User: The target is the large ribosomal subunit protein eL22 from Bacillariophyta, and the binder is an antibody Fv.

Target: MVKGKKSIVKFVIDCTQPVDDKVLDVAQFEKYLHDRLKIGGKTGQLATSGVVLSRDRTKLTVASPAELGFSKRQLKYLSKRYLKKQQLKNYMRVVAASKNSYEMRYYAISGGDGDDEE

Starting design: VH: EVQLQQSGPELEKPGASVKISCKASGYTFTSSIMNWVKQSNGKSLEWIGNINPGSGSTSYNQKFKGRATLTVDKSSSTAYMQLKSLTSEDSAVYYCARQKNLYGPLEYWGQGTTLTVSS VL: DIQMTQSPASLSASVGETVTITCRASKNISIFLAWYQQKQGKSPQLLVYNAKLLHEGVPSRFSGSGSGTQFSLKINSLQPEDFGSYYCQHTAGSVLTFGGGTKLEIK

Structure prediction before any mutation:
């Protein structure tokens, strides 16, 4: 629980795998989210709504006032659209890693001899 | 520094088997996938298969499935490729090559092992 | 399996010229394409990975481009040491395949 006059909820997207492999540029992805995240149906409202998008190396965090009701689903939706834009949708998926976090993971490769997951 | 040192040249008769080794150093052997590649006539490159040394999982080119067997010895950081039922078409240079990342390139290659199969 | 069609099969060019080698994949492979150089009597060596990224130590006169199914390797201002064979390869699946190769001869 964030200390202060109102509660803050944080949502995380962990992009570590594709960023470390240099398949994804996390700064470009951060800009993509910044430009497209909607508050009240409108883009460009993050700062005026008290929503902060930040990056810690390979992870992106959206910090939002809890009363705003920021949509975790929007975050997943935009992440999947970004993967499609980058021609990565057949190689990577966005999965829930915890209650308030997502992770980008590669699909498993089936080799015929082994049993690969995801 | 990553190095892949392959065993020396092989001369075999048709119908025999051969086992080529690839000793890895300069990285954690189980953290990367080892690939094997055939080069015929000094030109065409053909992927034989790969092995994950950590899990033992293998994948093979269908053309080599049933004739090629990929194994590892973790204690010596060595990968092996065995090819049985040899024919003159198996005369080629064989490479091991390290693939660090899923969907990544073959970043480091061994020096190659020449196999000659003649009657 | 994903087939890689590489052209031309051979190419003659003079020092200082610019050449382009192309590679087409039979299926969309996104950016998962690598280029290798093989000099006479040597192992292949990585030049480009993820379609466009230069491997450590590769001169900037080499550049890769493309995504999806169409890819190119461009060599600006050819040098004598660029003589040799070039191969594309996809890394987009459990079965890896190479292009047929391009032999680059300096004239």
């Amino acid at each position: 629980m964030v200390k202060g006059k109102k509660s803050i909820v944080k949502f995380v997207i962990d992009c570590t795998q594709p960023v470390d492999d240099k398949v994804l540029d996390v700064a470009q992805f951060e800009k993509y989210l910044h430009d497209r995240l909607k508050i009240g149906g409108k883009t460009g409202q993050l700062a005026t709504s008290g929503v902060v998008l930040s990056r810690d190396r390979t992870k992106l965090t959206v910090a939002s006032p809890a009363e705003l009701g920021f949509s975790k689903r929007q975050l997943k939706y935009l992440s999947k659209r970004y993967l499609k834009k980058q021609q990565l949708k057949n190689y990577m998926r966005v999965v829930a890693a915890s209650k308030n976090s997502y992770e980008m993971r590669y699909y498993a490769i089936s080799g015929g001899d082994g049993d690969d997951e995801e | 520094e990553v190095q892949l040192q392959q065993s020396g040249p092989e001369l075999e008769k048709p119908g025999a088997s051969v086992k080529i080794s690839c000793k890895a150093s300069g990285y954690t052997f189980t953290s990367s996938i080892m690939n094997w590649v055939k080069q015929s006539n000094g030109k065409s490159l053909e992927w034989i298969g790969n092995i994950n040394p950590g899990s033992g999982s293998t994948s093979y080119n269908q053309k080599f499935k049933g004739r090629a067997t990929l194994t590892v010895d973790k204690s010596s950081s060595t990968a092996y490729m065995q090819l049985k039922s040899l024919t003159s078409e198996d005369s080629a240079v064989y490479y091991c090559a390290r693939q660090k990342n899923l969907y990544g390139p073959l970043e480091y290659w061994g020096q190659g092992t020449t196999l000659t199969v003649s009657s | 399996d994903i087939q890689m069609t590489q052209s031309p099969a051979s190419l003659s060019a003079s020092v200082g010229e610019t050449v382009t080698i192309t590679c087409r994949a039979s299926k969309n492979i996104s950016i998962f394409l690598a280029w290798y150089q093989q000099k006479q009597g040597k192992s292949p060596q990585l030049l480009v990975y993820n379609a466009k990224l230069l491997h450590e130590g590769v001169p900037s006169r080499f550049s890769g481009s493309g995504s999806g199914t169409q890819f190119s390797l461009k060599i600006n201002s050819l040098q004598p040491e660029d003589f040799g064979s070039y191969y594309c390869q996809h890394t987009a699946g459990s079965v890896l395949t190479f292009g047929g190769g391009t032999k680059l001869e300096i004239k």

How does the antibody sit?

Advisor: All structures and binding effects here are computed predictions, not experimental findings. Numbering is sequential along each chain.

In CDR-H3, heavy Asn101 rests against target Asp21, heavy Leu102 against Ile109, and heavy Tyr103 against Tyr91, Tyr106 and Ile109. Light Asn28, Ser30, Phe32 and Ala92 gather around target Tyr91, while light Asn50 and Leu53 meet target Asp21 and Lys22. Each step is compared with the reference, the best design so far.

User: What does heavy Asn101→Ser do?

Advisor: It comes out ahead in the prediction and becomes the reference. Asparagine lies against Asp21, in a target helix, whereas the shorter serine only grazes it. Reduced crowding may help, but the contacts alone do not explain the gain.

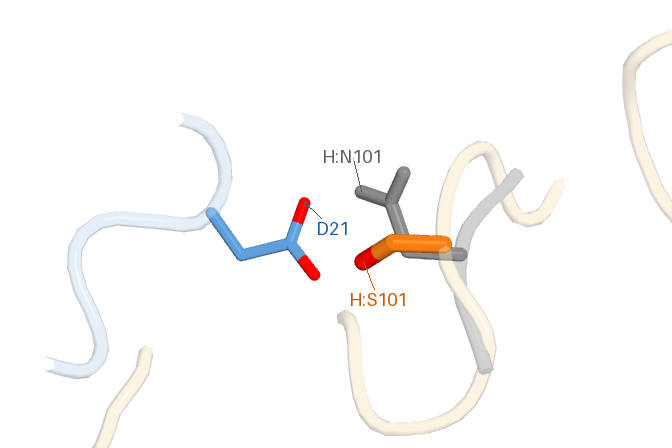
Heavy Asn101→Ser beside target Asp21, with the old side chain gray, the new one orange and target residues blue. Each close-up shows one of several predicted models, with close polar atoms joined by dashes; the text counts only contacts that most of the models share.

User: And light Ser30→His, in CDR-L1?

Advisor: The prediction puts it ahead, so it is carried forward. Histidine keeps serine's contacts with target Gln87 and Tyr91, but its longer reach moves the hydrogen bond from the backbone of Gln87 to that of Gln86. Heavy Ser101 also gains a hydrogen bond to target Asp21, while light Ile31 leaves Val23. The benefit may come partly from this wider resettling.

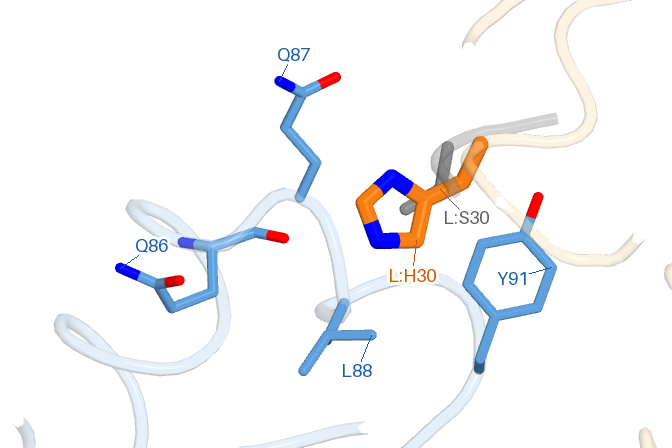
Light Ser30→His with target Gln86, Gln87, Leu88 and Tyr91.

User: How does light Phe32→Ile fare?

Advisor: It falls far behind in the prediction. Phenylalanine nestles among target Val23, Leu88 and Tyr91, and with isoleucine the complex cannot be placed reliably. A shorter, branched side chain probably cannot span this hydrophobic patch as the ring does.

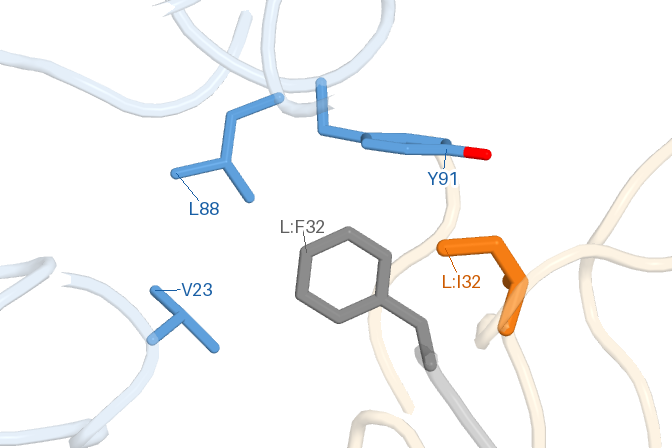
Light Phe32→Ile with target Val23, Leu88 and Tyr91.

User: What about heavy Ser101→His?

Advisor: This comes out behind in the prediction. Histidine keeps the hydrogen bond to target Asp21 and also presses against it. The added contact brings no benefit, perhaps because a rigid ring fits awkwardly here.

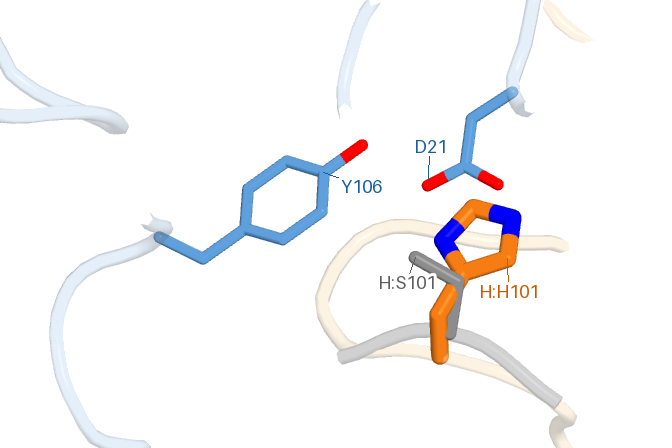
Heavy Ser101→His with target Asp21 and Tyr106.

User: What happens with light Tyr49→Thr, in the framework?

Advisor: The prediction places it behind. Tyrosine brushes target Asp21 and Lys22, while threonine makes no lasting contact. Light Asn28 gains a backbone hydrogen bond to target Tyr91, but that apparently does not offset losing the ring.

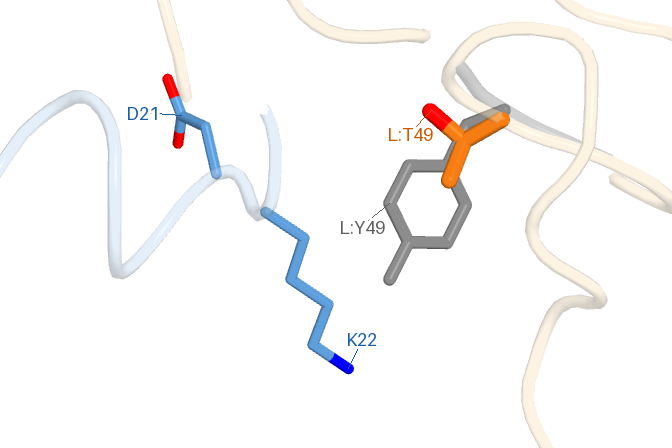
Light Tyr49→Thr near target Asp21 and Lys22.

User: And light Tyr49→Phe?

Advisor: It comes out about level, and the reference stays. Phenylalanine settles against target Lys22, which tyrosine only brushes, while light Phe32 loses contact with Leu88. The tyrosine hydroxyl seems dispensable.

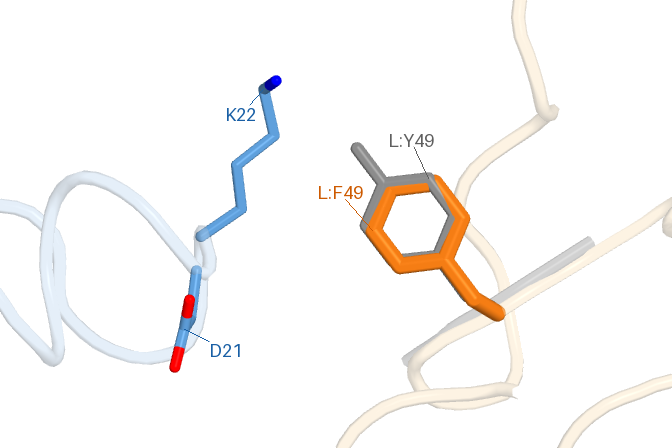
Light Tyr49→Phe near target Asp21 and Lys22.

User: What does heavy Ser101→Arg give?

Advisor: The predicted result is roughly a tie, so serine remains. Arginine lies against target Asp21 and replaces the hydrogen bond with a salt bridge. The charges suit each other, but the cost of ordering and desolvating a long side chain may cancel the benefit.

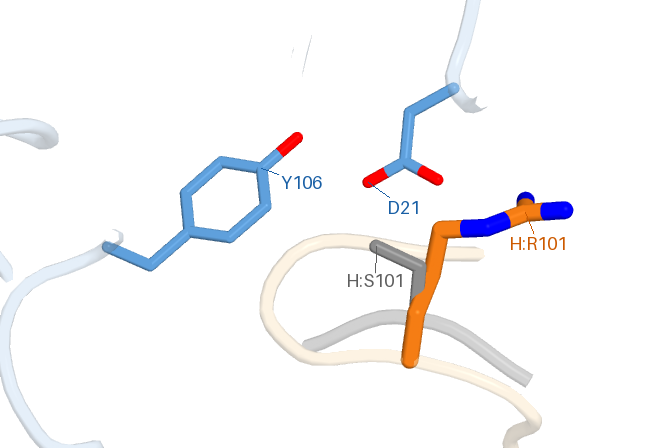
Heavy Ser101→Arg with target Asp21 and Tyr106.

User: How about light Asn50→Trp, in CDR-L2?

Advisor: That lands far behind in the prediction. Asparagine hydrogen-bonds to the backbone of target Asp21, and the tryptophan variant has no dependable binding arrangement. The large indole probably cannot fit so near the target backbone while preserving that bond.

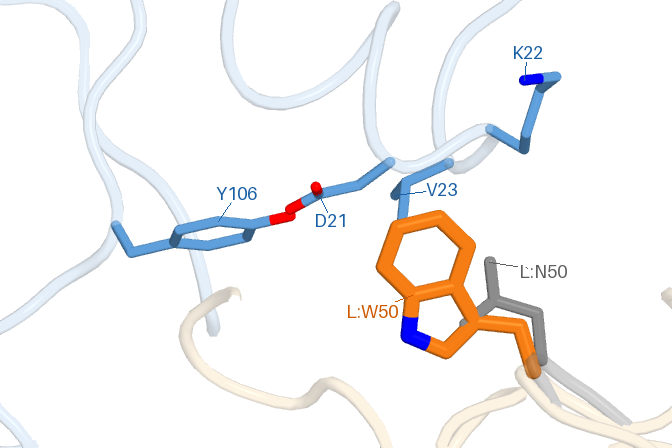
Light Asn50→Trp laid onto the earlier design's pose, with target Asp21, Lys22, Val23 and Tyr106.

User: And heavy Ser101→Tyr?

Advisor: It comes out far behind in the prediction. Serine hydrogen-bonds to target Asp21, but with tyrosine the placement of the antibody is uncertain. Taken with histidine, this suggests that rings fit poorly here, whereas flexible arginine can adapt.

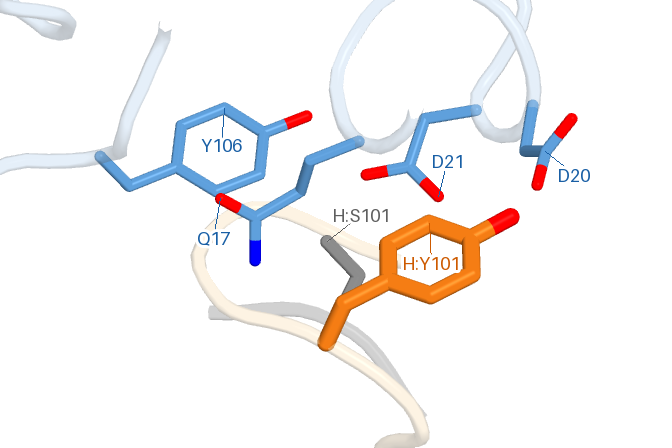
Heavy Ser101→Tyr laid onto the earlier design's pose, with target Gln17, Asp20, Asp21 and Tyr106.

User: What does light Tyr49→Asp do?

Advisor: The prediction leaves it far behind. Tyrosine's slight contact with target Asp21 and Lys22 gives way to a complex with no reliable arrangement. The change removes the ring and puts a negative charge near Asp21, which plausibly outweighs any attraction to Lys22.

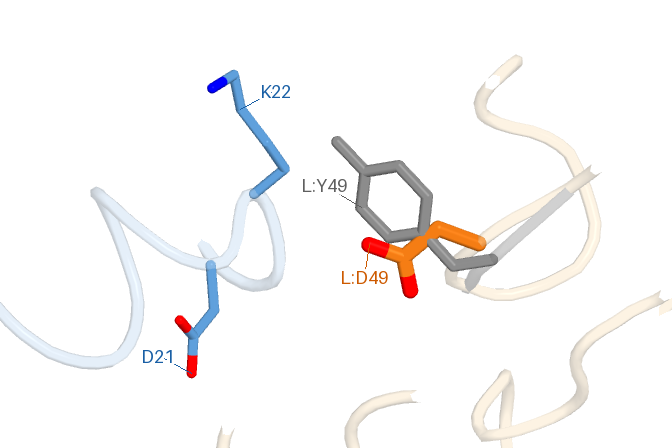
Light Tyr49→Asp laid onto the earlier design's pose, with target Asp21 and Lys22.

User: What about light Gly93→Val, in CDR-L3?

Advisor: It ends up behind in the prediction. Both residues only skim target Ile109, and light Phe32 loses contact with Leu88. Valine adds bulk without useful packing and may restrict a backbone shape that glycine allows.

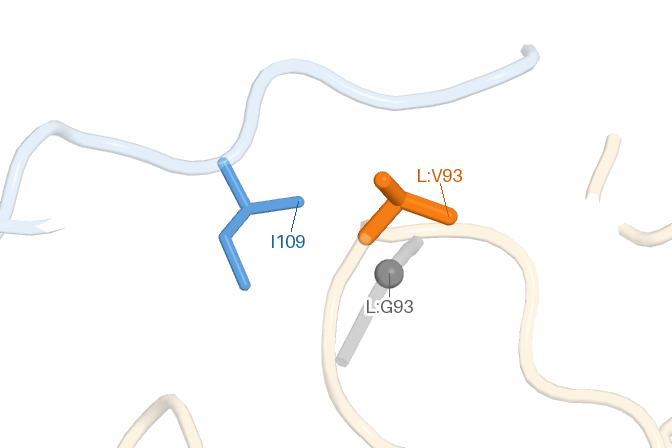
Light Gly93→Val near target Ile109.

User: How does light Tyr49→Gln compare?

Advisor: Glutamine comes out behind in the prediction. It grazes target Asp21 and Lys22 just as tyrosine does, so the contacts do not account for the drop. Since only phenylalanine matches tyrosine, the ring may matter, perhaps by supporting the neighbouring loops.

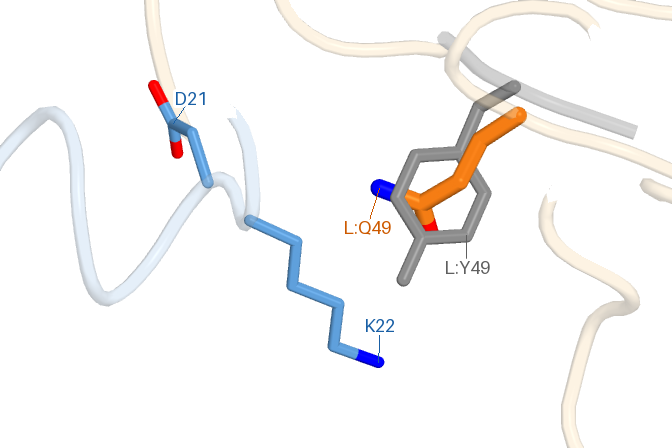
Light Tyr49→Gln near target Asp21 and Lys22.

User: And light Ser94→Asp?

Advisor: The prediction is essentially unchanged, so serine stays. Either side chain in this CDR-L3 position rests against target Ile109, and the added charge finds no partner.

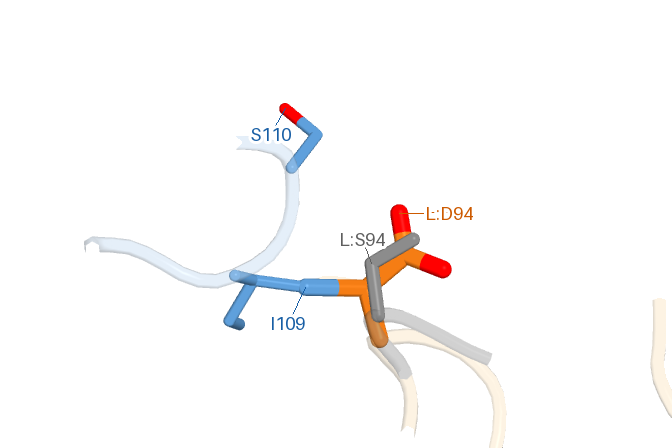
Light Ser94→Asp with target Ile109 and Ser110.

User: What happens with light Ala92→Val?

Advisor: It comes out ahead in the prediction and becomes the reference. In the previous reference, alanine only just reaches target Tyr91, whereas valine fits against both Tyr91 and Ser110. Heavy Tyr103 gains a hydrogen bond to the backbone of target Tyr107, light Asn28 a backbone hydrogen bond to Tyr91, and light Phe32 contact with Tyr106. Light His30 loses its bond to Gln86. The extra methyl groups probably fill a gap and help the surrounding loops settle.

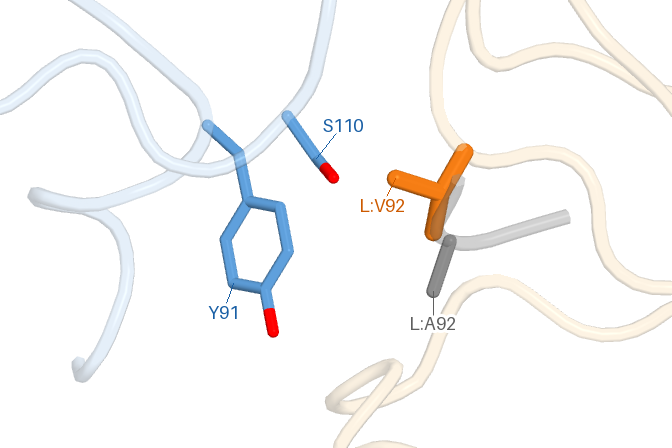
Light Ala92→Val with target Tyr91 and Ser110.

User: How about light Ser94→Val?

Advisor: It runs about even with the reference and is not kept. Serine now hydrogen-bonds to the backbone of target Ala108 through both its main chain and its side chain. Valine keeps the main-chain bond and trades the other for packing against Ala108, apparently a fair exchange.

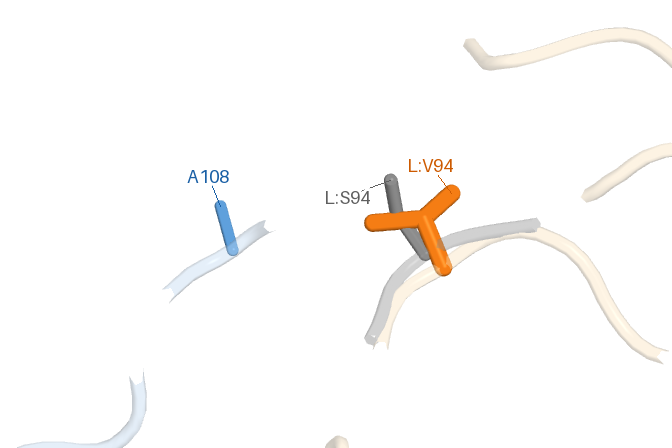
Light Ser94→Val beside target Ala108.

User: And heavy Ser31→Tyr, in CDR-H1?

Advisor: The prediction shows no real difference, and serine stays. Neither residue makes a persistent contact with the target, so the position appears to lie outside the interface.

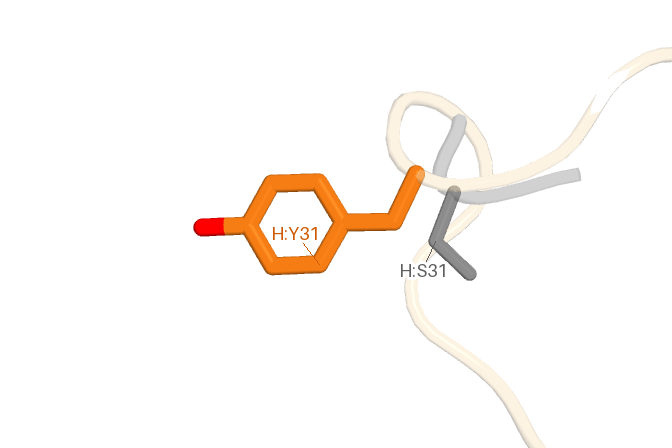
Heavy Ser31→Tyr, with no target residue close enough to be drawn.

User: Which design is best overall?

Advisor: The one carrying heavy Asn101→Ser/light Ser30→His/light Ala92→Val. It comes out far ahead of the starting design in the prediction, with moderate confidence in the modelled interface.

Final design: VH: EVQLQQSGPELEKPGASVKISCKASGYTFTSSIMNWVKQSNGKSLEWIGNINPGSGSTSYNQKFKGRATLTVDKSSSTAYMQLKSLTSEDSAVYYCARQKSLYGPLEYWGQGTTLTVSS VL: DIQMTQSPASLSASVGETVTITCRASKNIHIFLAWYQQKQGKSPQLLVYNAKLLHEGVPSRFSGSGSGTQFSLKINSLQPEDFGSYYCQHTVGSVLTFGGGTKLEIK

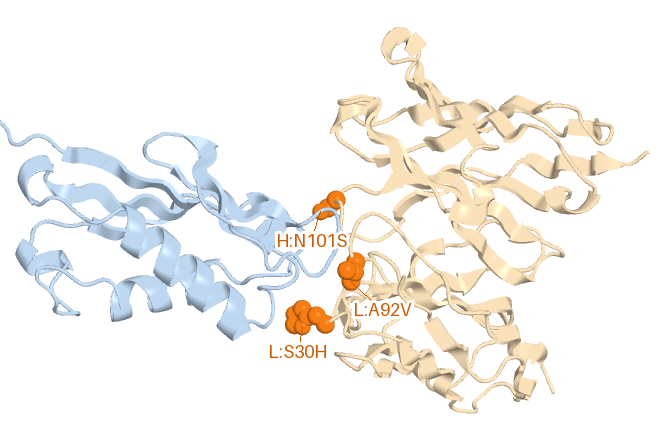
The whole final complex, with the target pale blue, the binder pale orange and side chains that differ from the start as orange spheres.

User: What does this target want from a binder?

Advisor: The predictions favor close packing around target Tyr91. That means phenylalanine at light 32, spanning Val23, Leu88, Tyr91 and Tyr106, flanked by histidine at light 30 and a compact hydrophobic valine at light 92. Heavy Leu102 and Tyr103 cover the target stretch from Tyr106 to Ala108, though no step tests them. Light 94 bonds to Ala108 through its main chain and tolerates different side chains.

Around target Asp21 and Lys22, the predictions favor serine at heavy 101, with arginine about equal, asparagine at light 50 for its bond to the target backbone, and an aromatic ring at light 49. They disfavor rings at heavy 101, tryptophan at light 50, isoleucine at light 32, valine in place of light Gly93, and non-aromatic residues at light 49, especially aspartate.